Client: My target is a putative bacterial pterin-4-alpha-carbinolamine dehydratase, or possibly one domain of it: MDKLSKPAILENLDLLEKGWTYSDEFIQKEFIFKDFVQAFSFMTAIASEAEKMNHHPNWENVYNKVNIALNTHDVGGVSLKDFELATHIDLIAKNYTN

My starting design is this nanobody: EVQLVESGGGLVQAGGSLRLSCAASGRIDGRWVMGWFRQAPGKERTFVARITLRRGTTYYADSVKGRFTISRDNAKNTVYLQMNSLKPEDTAIYYCAARKIEVDPDYWAYWGQGTQVTVSS

Co-folded model of the target and the binder:
């Protein structure tokens, strides 16, 4: 598992849905839902995928907003594993409407 | 397999412009990056510019920012390098290259034959 350079990270962001950004050794995206129940359901679905991958987000939730930040502690930065999880997160998000 | 064919090189006076083209054939899609490198006589090949094929995100070497523009035409599987305000130090063989985004960005799997650009003072 290799830490990605900034140029490689910026290229891989091209493969994700819009809204993902890179700063401070994390890729991040804010998701906004109809209400708290949908936001929590979204997080619960991600938790299942994160557990399967043994790769977990650094995230926070305030009411209907979920901010998700991903990196890979073992390499001290962003790896392709973060992009794999981000892809799953984007797919899960498509099941929700605002 | 991917094949790359450059065209558009030539002799131009300093301050002039040229447009290079690189036509790609084979299996290339939106998960790929195409780019340009150059090699001046007696020097190592160096990065010039690259573009992602899905969204067209561009990246430039500092030495060419503001003067060179990379663009793409996905319908033709072709990328272009518009070179403006050319300087004698831009004289080099220009190579088109391609790779997938998900590989090491320093490893470019496919290369064209090169096209000579000569900028006279």
């Amino acid at each position: 598992m290799d830490k990605l350079s900034k140029p490689a990270i910026l290229e891989n962001l091209d493969l994700l849905e819009k809204g993902w950004t890179y700063s401070d050794e994390f890729i991040q995206k804010e998701f906004i839902f109809k209400d708290f129940v949908q936001a929590f359901s979204f997080m619960t679905a991600i938790a299942s995928e994160a557990e399967k991958m043994n790769h977990h987000p650094n995230w926070e939730n305030v009411y209907n907003k979920v901010n998700i930040a991903l990196n890979t502690h073992d390499v001290g930065g962003v790896s392709l594993k973060d992009f794999e999880l981000a892809t799953h997160i984007d797919l899960i998000a498509k099941n929700y409407t605002n | 397999e991917v094949q790359l064919v450059e065209s558009g090189g030539g002799l131009v006076q300093a301050g002039g412009s040229l447009r290079l083209s690189c036509a790609a054939s084979g299996r290339i899609d939106g998960r790929w990056v195409m780019g340009w490198f150059r090699q001046a006589p007696g020097k190592e090949r160096t990065f010039v510019a690259r573009i992602t094929l899905r969204r067209g995100t561009t990246y430039y070497a500092d030495s060419v920012k503001g003067r060179f523009t990379i663009s793409r035409d996905n319908a033709k599987n072709t990328v272009y390098l518009q070179m403006n305000s050319l300087k004698p130090e831009d004289t080099a063989i220009y190579y088109c290259a391609a790779r997938k985004i998900e590989v090491d960005p320093d490893y470019w799997a496919y290369w064209g034959q090169g096209t000579q650009v000569t900028v006279s003072s």

How does it sit?

Consultant: Its loops rest against a mostly helical stretch near the target's N-terminus. Numbering runs sequentially along each chain, without an antibody scheme. All structures and binding changes here are computed, with no measurement to confirm them.

The binder's Arg50 and Arg99 form salt bridges with target Glu11. In CDR2, Thr52, Arg55 and Thr57 hydrogen-bond to target Asp14, Arg54 and Arg55 reach the nearby target backbone, and Tyr59 lies against target Leu10 and Glu11. In CDR3, Ile101 covers target Glu11, Asn12 and Leu15, and Pro105 meets target Ala8. From CDR1, Arg31 leans on Leu15.

Client: What does G56A+Y59W do?

Consultant: The modelled interface improves, and this mutant becomes the incumbent, the design to beat. Binder Trp59 gives up the tyrosine's hydrogen bond to the backbone of target Glu11 but still lies against Leu10 and Glu11. Its broader ring may cover them better. Position 56 makes no lasting contact either way, but the substitutions come together, so neither can take sole credit.

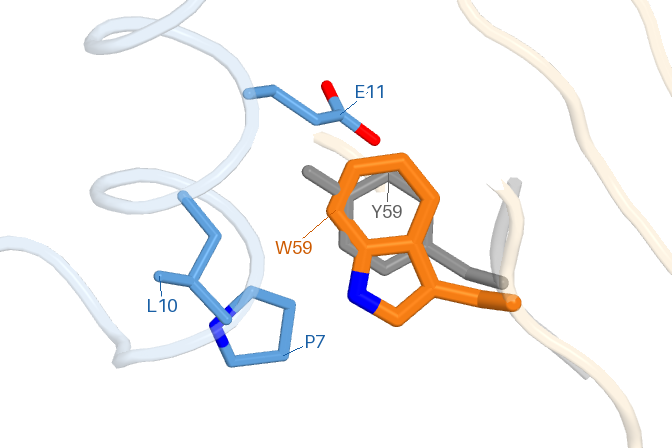
Y59W beside target Pro7, Leu10 and Glu11, with the old side chain gray, the new one orange and target residues blue. Throughout, dashed lines are the polar contacts of just the one model drawn; the discussion ignores those that don't recur across predictions.

Client: And V33K+T57G on top of that?

Consultant: That mutant is far less likely to bind, by the model, which finds no reliable placement for it. Binder Val33 only grazes target Glu11, while Thr57 hydrogen-bonds to Asp14. Glycine cannot supply that hydroxyl, and lysine may be too long for the space despite its complementary charge. Either could be responsible.

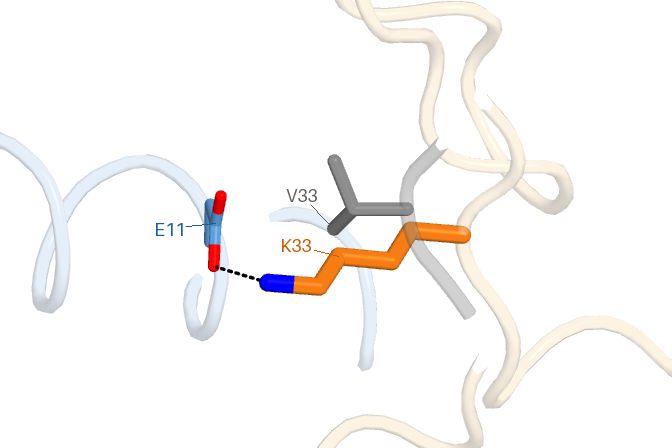
V33K with target Glu11.

Client: How about G30P?

Consultant: It is predicted to be harmless, with no real gain, so the incumbent stays. Binder Gly30 just brushes target Leu15, and proline makes no consistent contact. Binder Pro105 also loses touch with target Ala8, at little apparent cost.

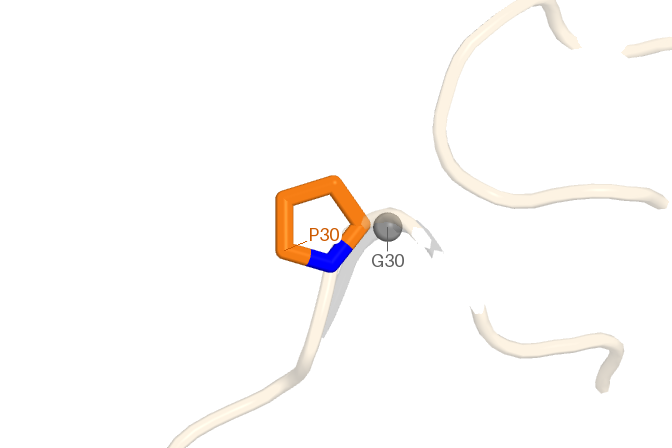
G30P, with no target residue near enough to draw.

Client: What happens with W59N?

Consultant: This is expected to reduce affinity. The small, polar asparagine loses the ring's contacts with target Leu10 and Glu11, and a new contact between binder Val103 and target Leu80 does not compensate. That suggests position 59 needs a broad side chain that reaches the helix.

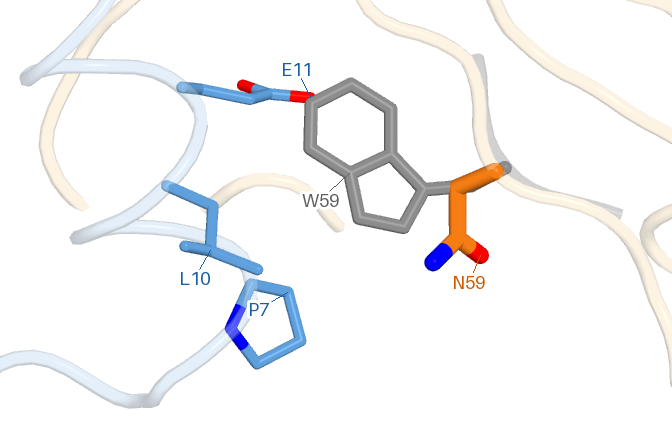
W59N near target Pro7, Leu10 and Glu11.

Client: And R55N?

Consultant: The modelled interface is about as good as before, and the incumbent keeps Arg55. That arginine hydrogen-bonds to the backbone of target Asp14 and Leu16 and lies against Asp14 and Lys18. Asparagine loses Leu16 and Lys18 but bonds to both the backbone and side chain of Asp14, while binder Val103 picks up target Leu80. A shorter hydrogen-bonding residue can apparently serve here.

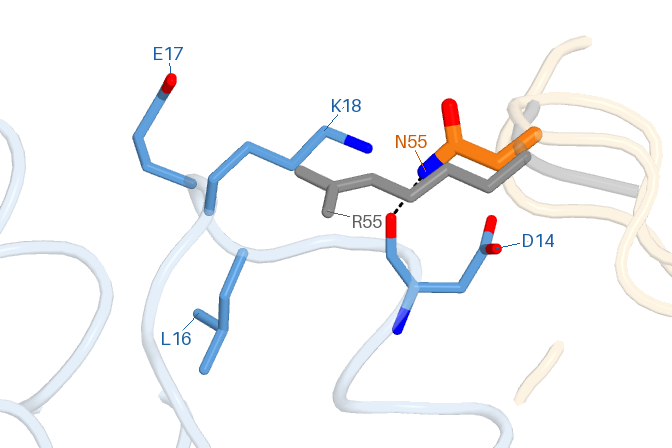
R55N with target Asp14, Leu16, Glu17 and Lys18.

Client: What does A109P do?

Consultant: It is predicted to be helpful, and joins the incumbent. Neither residue at binder position 109 holds a contact with the target. Elsewhere in CDR3, however, the backbone of Glu102 gains a hydrogen bond to target Asn12, and Val103 settles against target Leu80. Proline restricts the backbone, so it may steady the loop in a shape that fits.

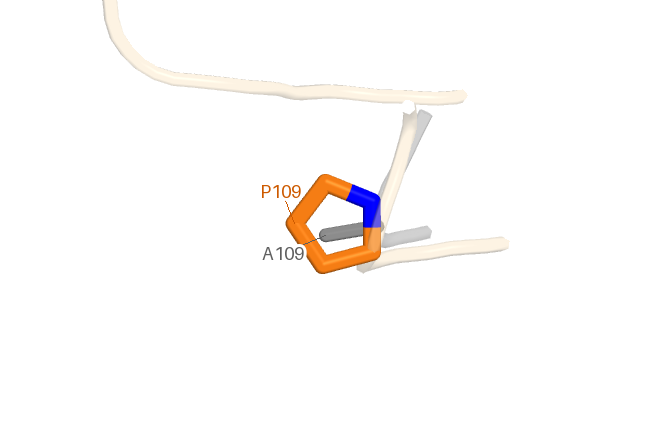
A109P, with no target residue close enough to show.

Client: What about R55F?

Consultant: The modelled interface deteriorates sharply, leaving no dependable binding arrangement. Phenylalanine removes a positive charge that sits close to target Lys18, but its ring cannot replace the arginine's hydrogen bonds to the backbone of Asp14 and Leu16. Since asparagine is tolerated, hydrogen bonding probably matters more here than charge.

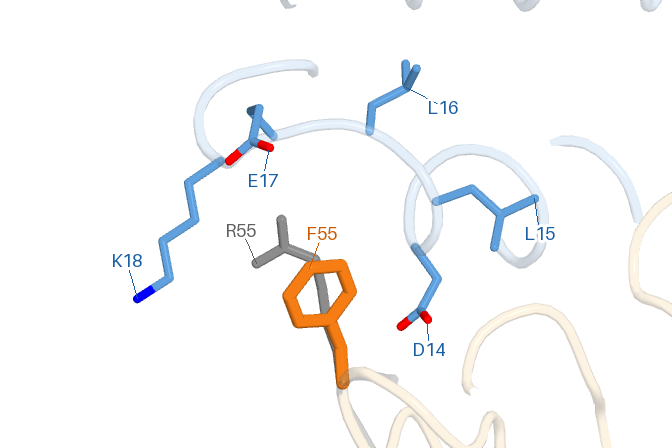
R55F, laid onto the earlier design's pose, with target Asp14, Leu15, Leu16, Glu17 and Lys18.

Client: And I101L?

Consultant: Binding becomes much less likely, by the model, and no convincing complex emerges. Binder Ile101 nestles against target Glu11, Asn12 and Leu15. Leucine is equally large and similarly hydrophobic but branches one carbon farther out, so the site seems to demand a particular shape.

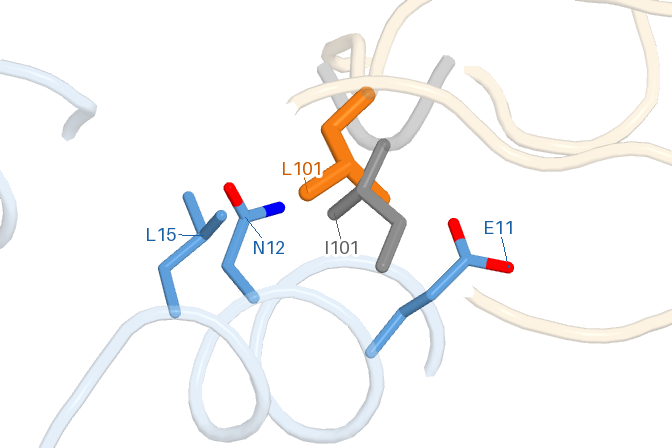
I101L with target Glu11, Asn12 and Leu15.

Client: What does G30E do?

Consultant: Expected affinity is essentially unchanged, and the incumbent keeps its glycine. Glutamate skims target Leu15 just as glycine does, and binder Pro105 gains a contact with target Pro7. With proline also tolerated, position 30 looks peripheral.

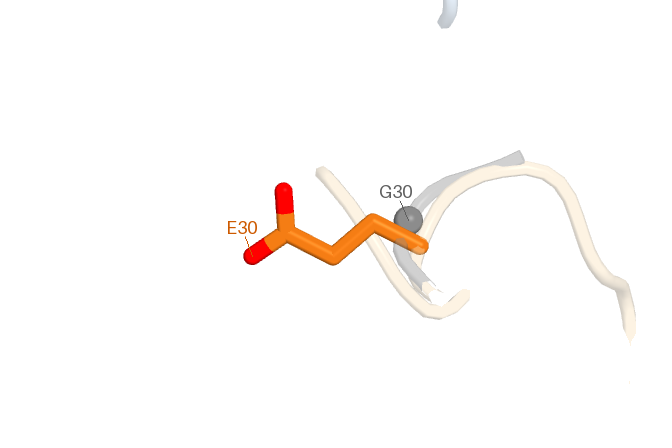
G30E, with no target residue within drawing range.

Client: How does V33T fare?

Consultant: It is predicted to be very harmful. Binder Thr33 gains a hydrogen bond to target Glu11, which valine only grazes, but Glu102 loses its backbone bond to target Asn12. Binder Arg55 also no longer sits close to target Lys18. The contacts hardly explain so large a drop, though a polar group may disturb the arrangement around Glu11.

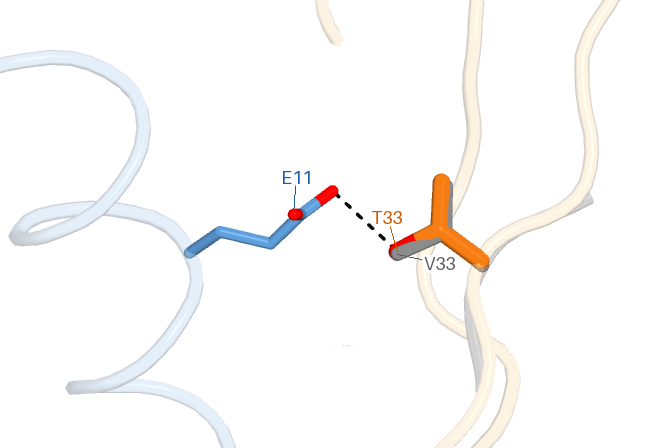
V33T with target Glu11.

Client: And P105V?

Consultant: This substitution is expected to enhance affinity, and it is carried forward. Binder Pro105 touches only target Ala8, whereas valine reaches both Pro7 and Ala8. Its branched, nonpolar side chain plausibly covers more of that small hydrophobic patch on the helix.

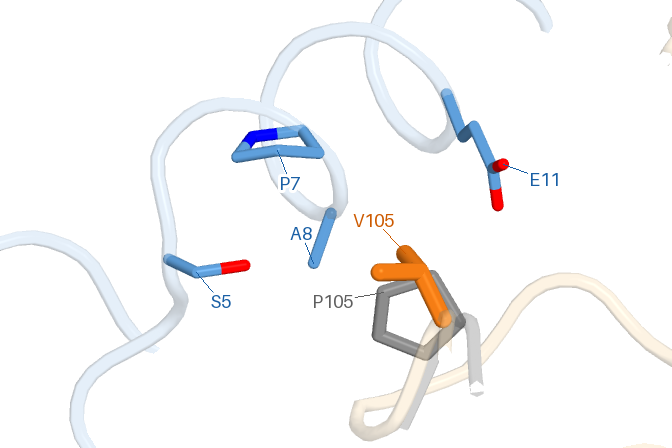
P105V with target Ser5, Pro7, Ala8 and Glu11.

Client: What about I101T+E102Y?

Consultant: The pair is expected to reduce affinity severely, and the model cannot place the binder with confidence. Threonine keeps isoleucine's branching but offers less nonpolar surface to target Glu11, Asn12 and Leu15. Binder Glu102 bonds to Asn12 through its backbone, which tyrosine could also do. The leucine result makes position 101 the likelier cause, but this mutant does not separate them.

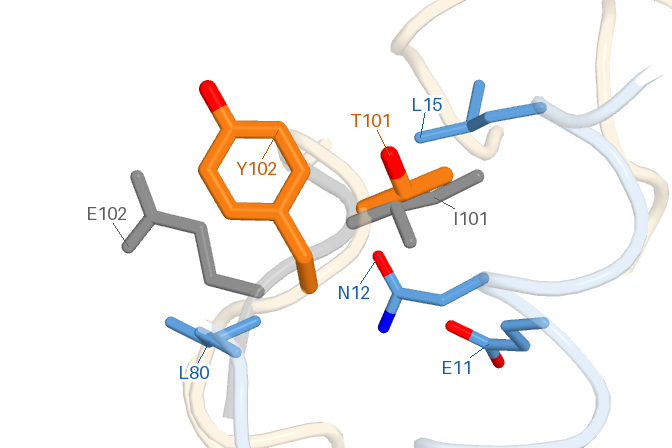
I101T+E102Y with target Glu11, Asn12, Leu15 and Leu80.

Client: And R50Y+E102Y?

Consultant: The modelled interface deteriorates. Binder Tyr102 keeps the backbone bond to target Asn12 and adds contact with Leu80. Tyr50 touches and hydrogen-bonds to target Glu11, but the salt bridge is gone. The binder also loses the bond from Arg55's backbone to Asp14 and Trp59's contact with Leu10. The missing charge is a plausible cause, though neither substitution appears alone.

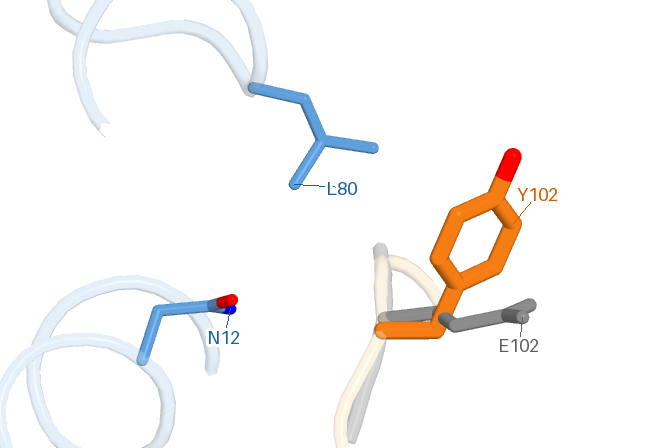
E102Y with target Asn12 and Leu80.

Client: What does V103P do?

Consultant: It is predicted to be strongly harmful. Binder Val103 lies against target Leu4 and Leu80, while proline trades Leu4 for Asn12, and the whole binder shifts. Binder Val33 and Thr52 gain contacts with target Glu11, and Arg54's backbone bonds to Asp14. But Arg54 lets go of Leu15, and Arg55 loses its bond to the backbone of Asp14. Proline here may bend the loop away from its fit.

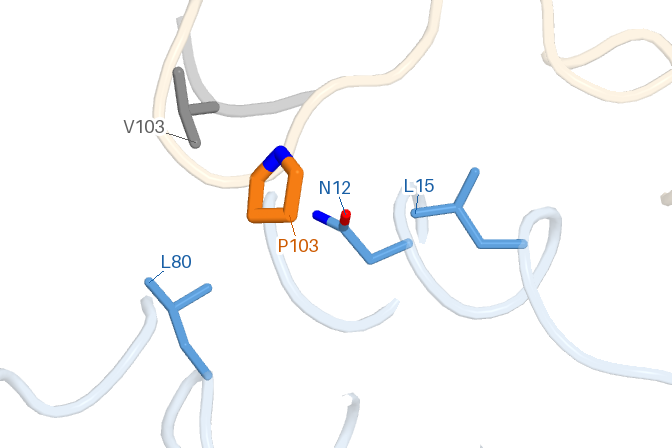
V103P, with the old binder laid onto the new pose, beside target Asn12, Leu15 and Leu80.

Client: How about V33N+W59D?

Consultant: By the model, this mutant is far less likely to bind. Binder Asn33 hydrogen-bonds to target Glu11, while Asp59 loses the ring's contacts with Leu10 and Glu11 and brings negative charge toward an acidic surface. Both resemble earlier unfavorable substitutions, so both may contribute.

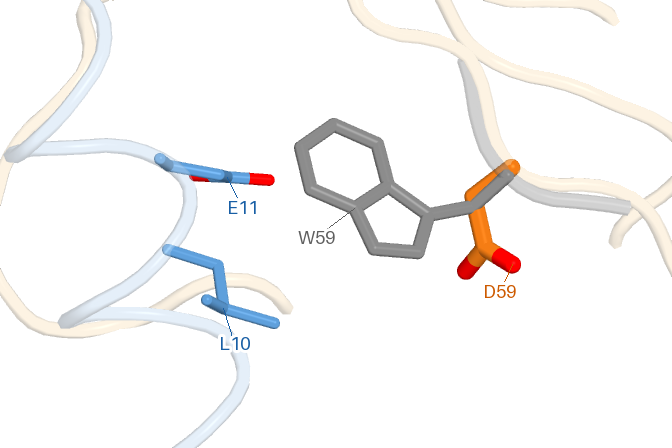
W59D with target Leu10 and Glu11.

Client: And R99N?

Consultant: Expected affinity falls steeply, and no trustworthy complex is found. Binder Arg99 forms a salt bridge with target Glu11, and the shorter, neutral asparagine presumably lacks both the reach and the charge to replace it.

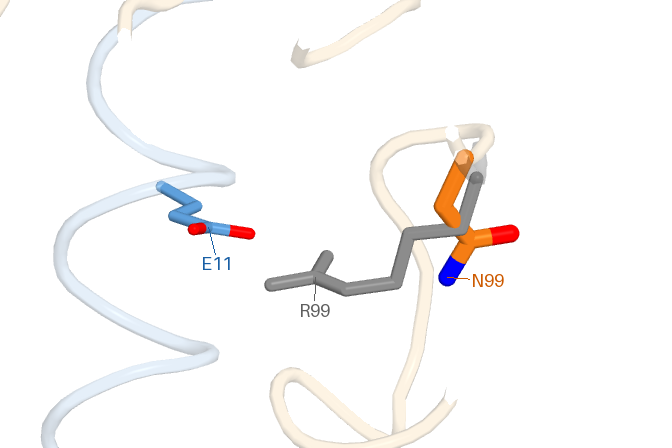
R99N with target Glu11.

Client: Which design comes out best overall?

Consultant: The incumbent carrying G56A+Y59W+P105V+A109P: EVQLVESGGGLVQAGGSLRLSCAASGRIDGRWVMGWFRQAPGKERTFVARITLRRATTWYADSVKGRFTISRDNAKNTVYLQMNSLKPEDTAIYYCAARKIEVDVDYWPYWGQGTQVTVSS

It is far more likely to bind than the starting design, by the model, although confidence in its interface is only moderate.

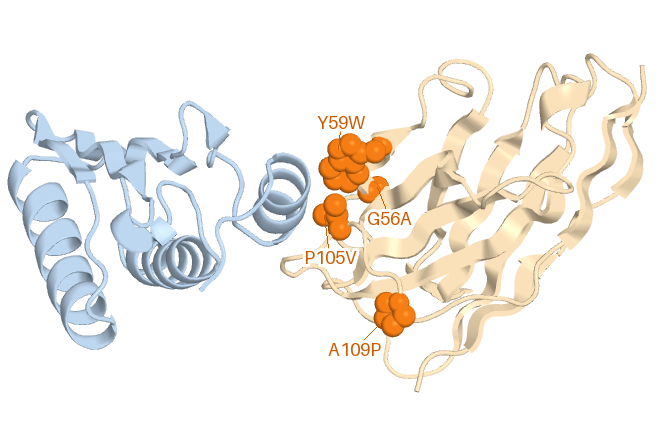
The final complex, with the target pale blue, the binder pale orange and side chains that differ from the start as orange spheres.

Client: So what does this target want from a binder?

Consultant: The predictions favor arginines at binder positions 50 and 99 to pair with target Glu11, with clearer evidence for 99. Around target Asp14, they favor hydrogen-bonding side chains: the retained Thr52 and Thr57, and arginine or asparagine at 55. They also favor well-fitted nonpolar contacts, with a large aromatic at 59 against Leu10, isoleucine at 101 against Leu15, valine at 103 against Leu4 and Leu80, and valine at 105 against Pro7 and Ala8. Proline at 109 appears to help indirectly, and position 30 is permissive.

They disfavor polar replacements for Val33, even ones that add a hydrogen bond, along with small polar residues at 59, phenylalanine at 55, proline at 103 and even a conservative swap at 101.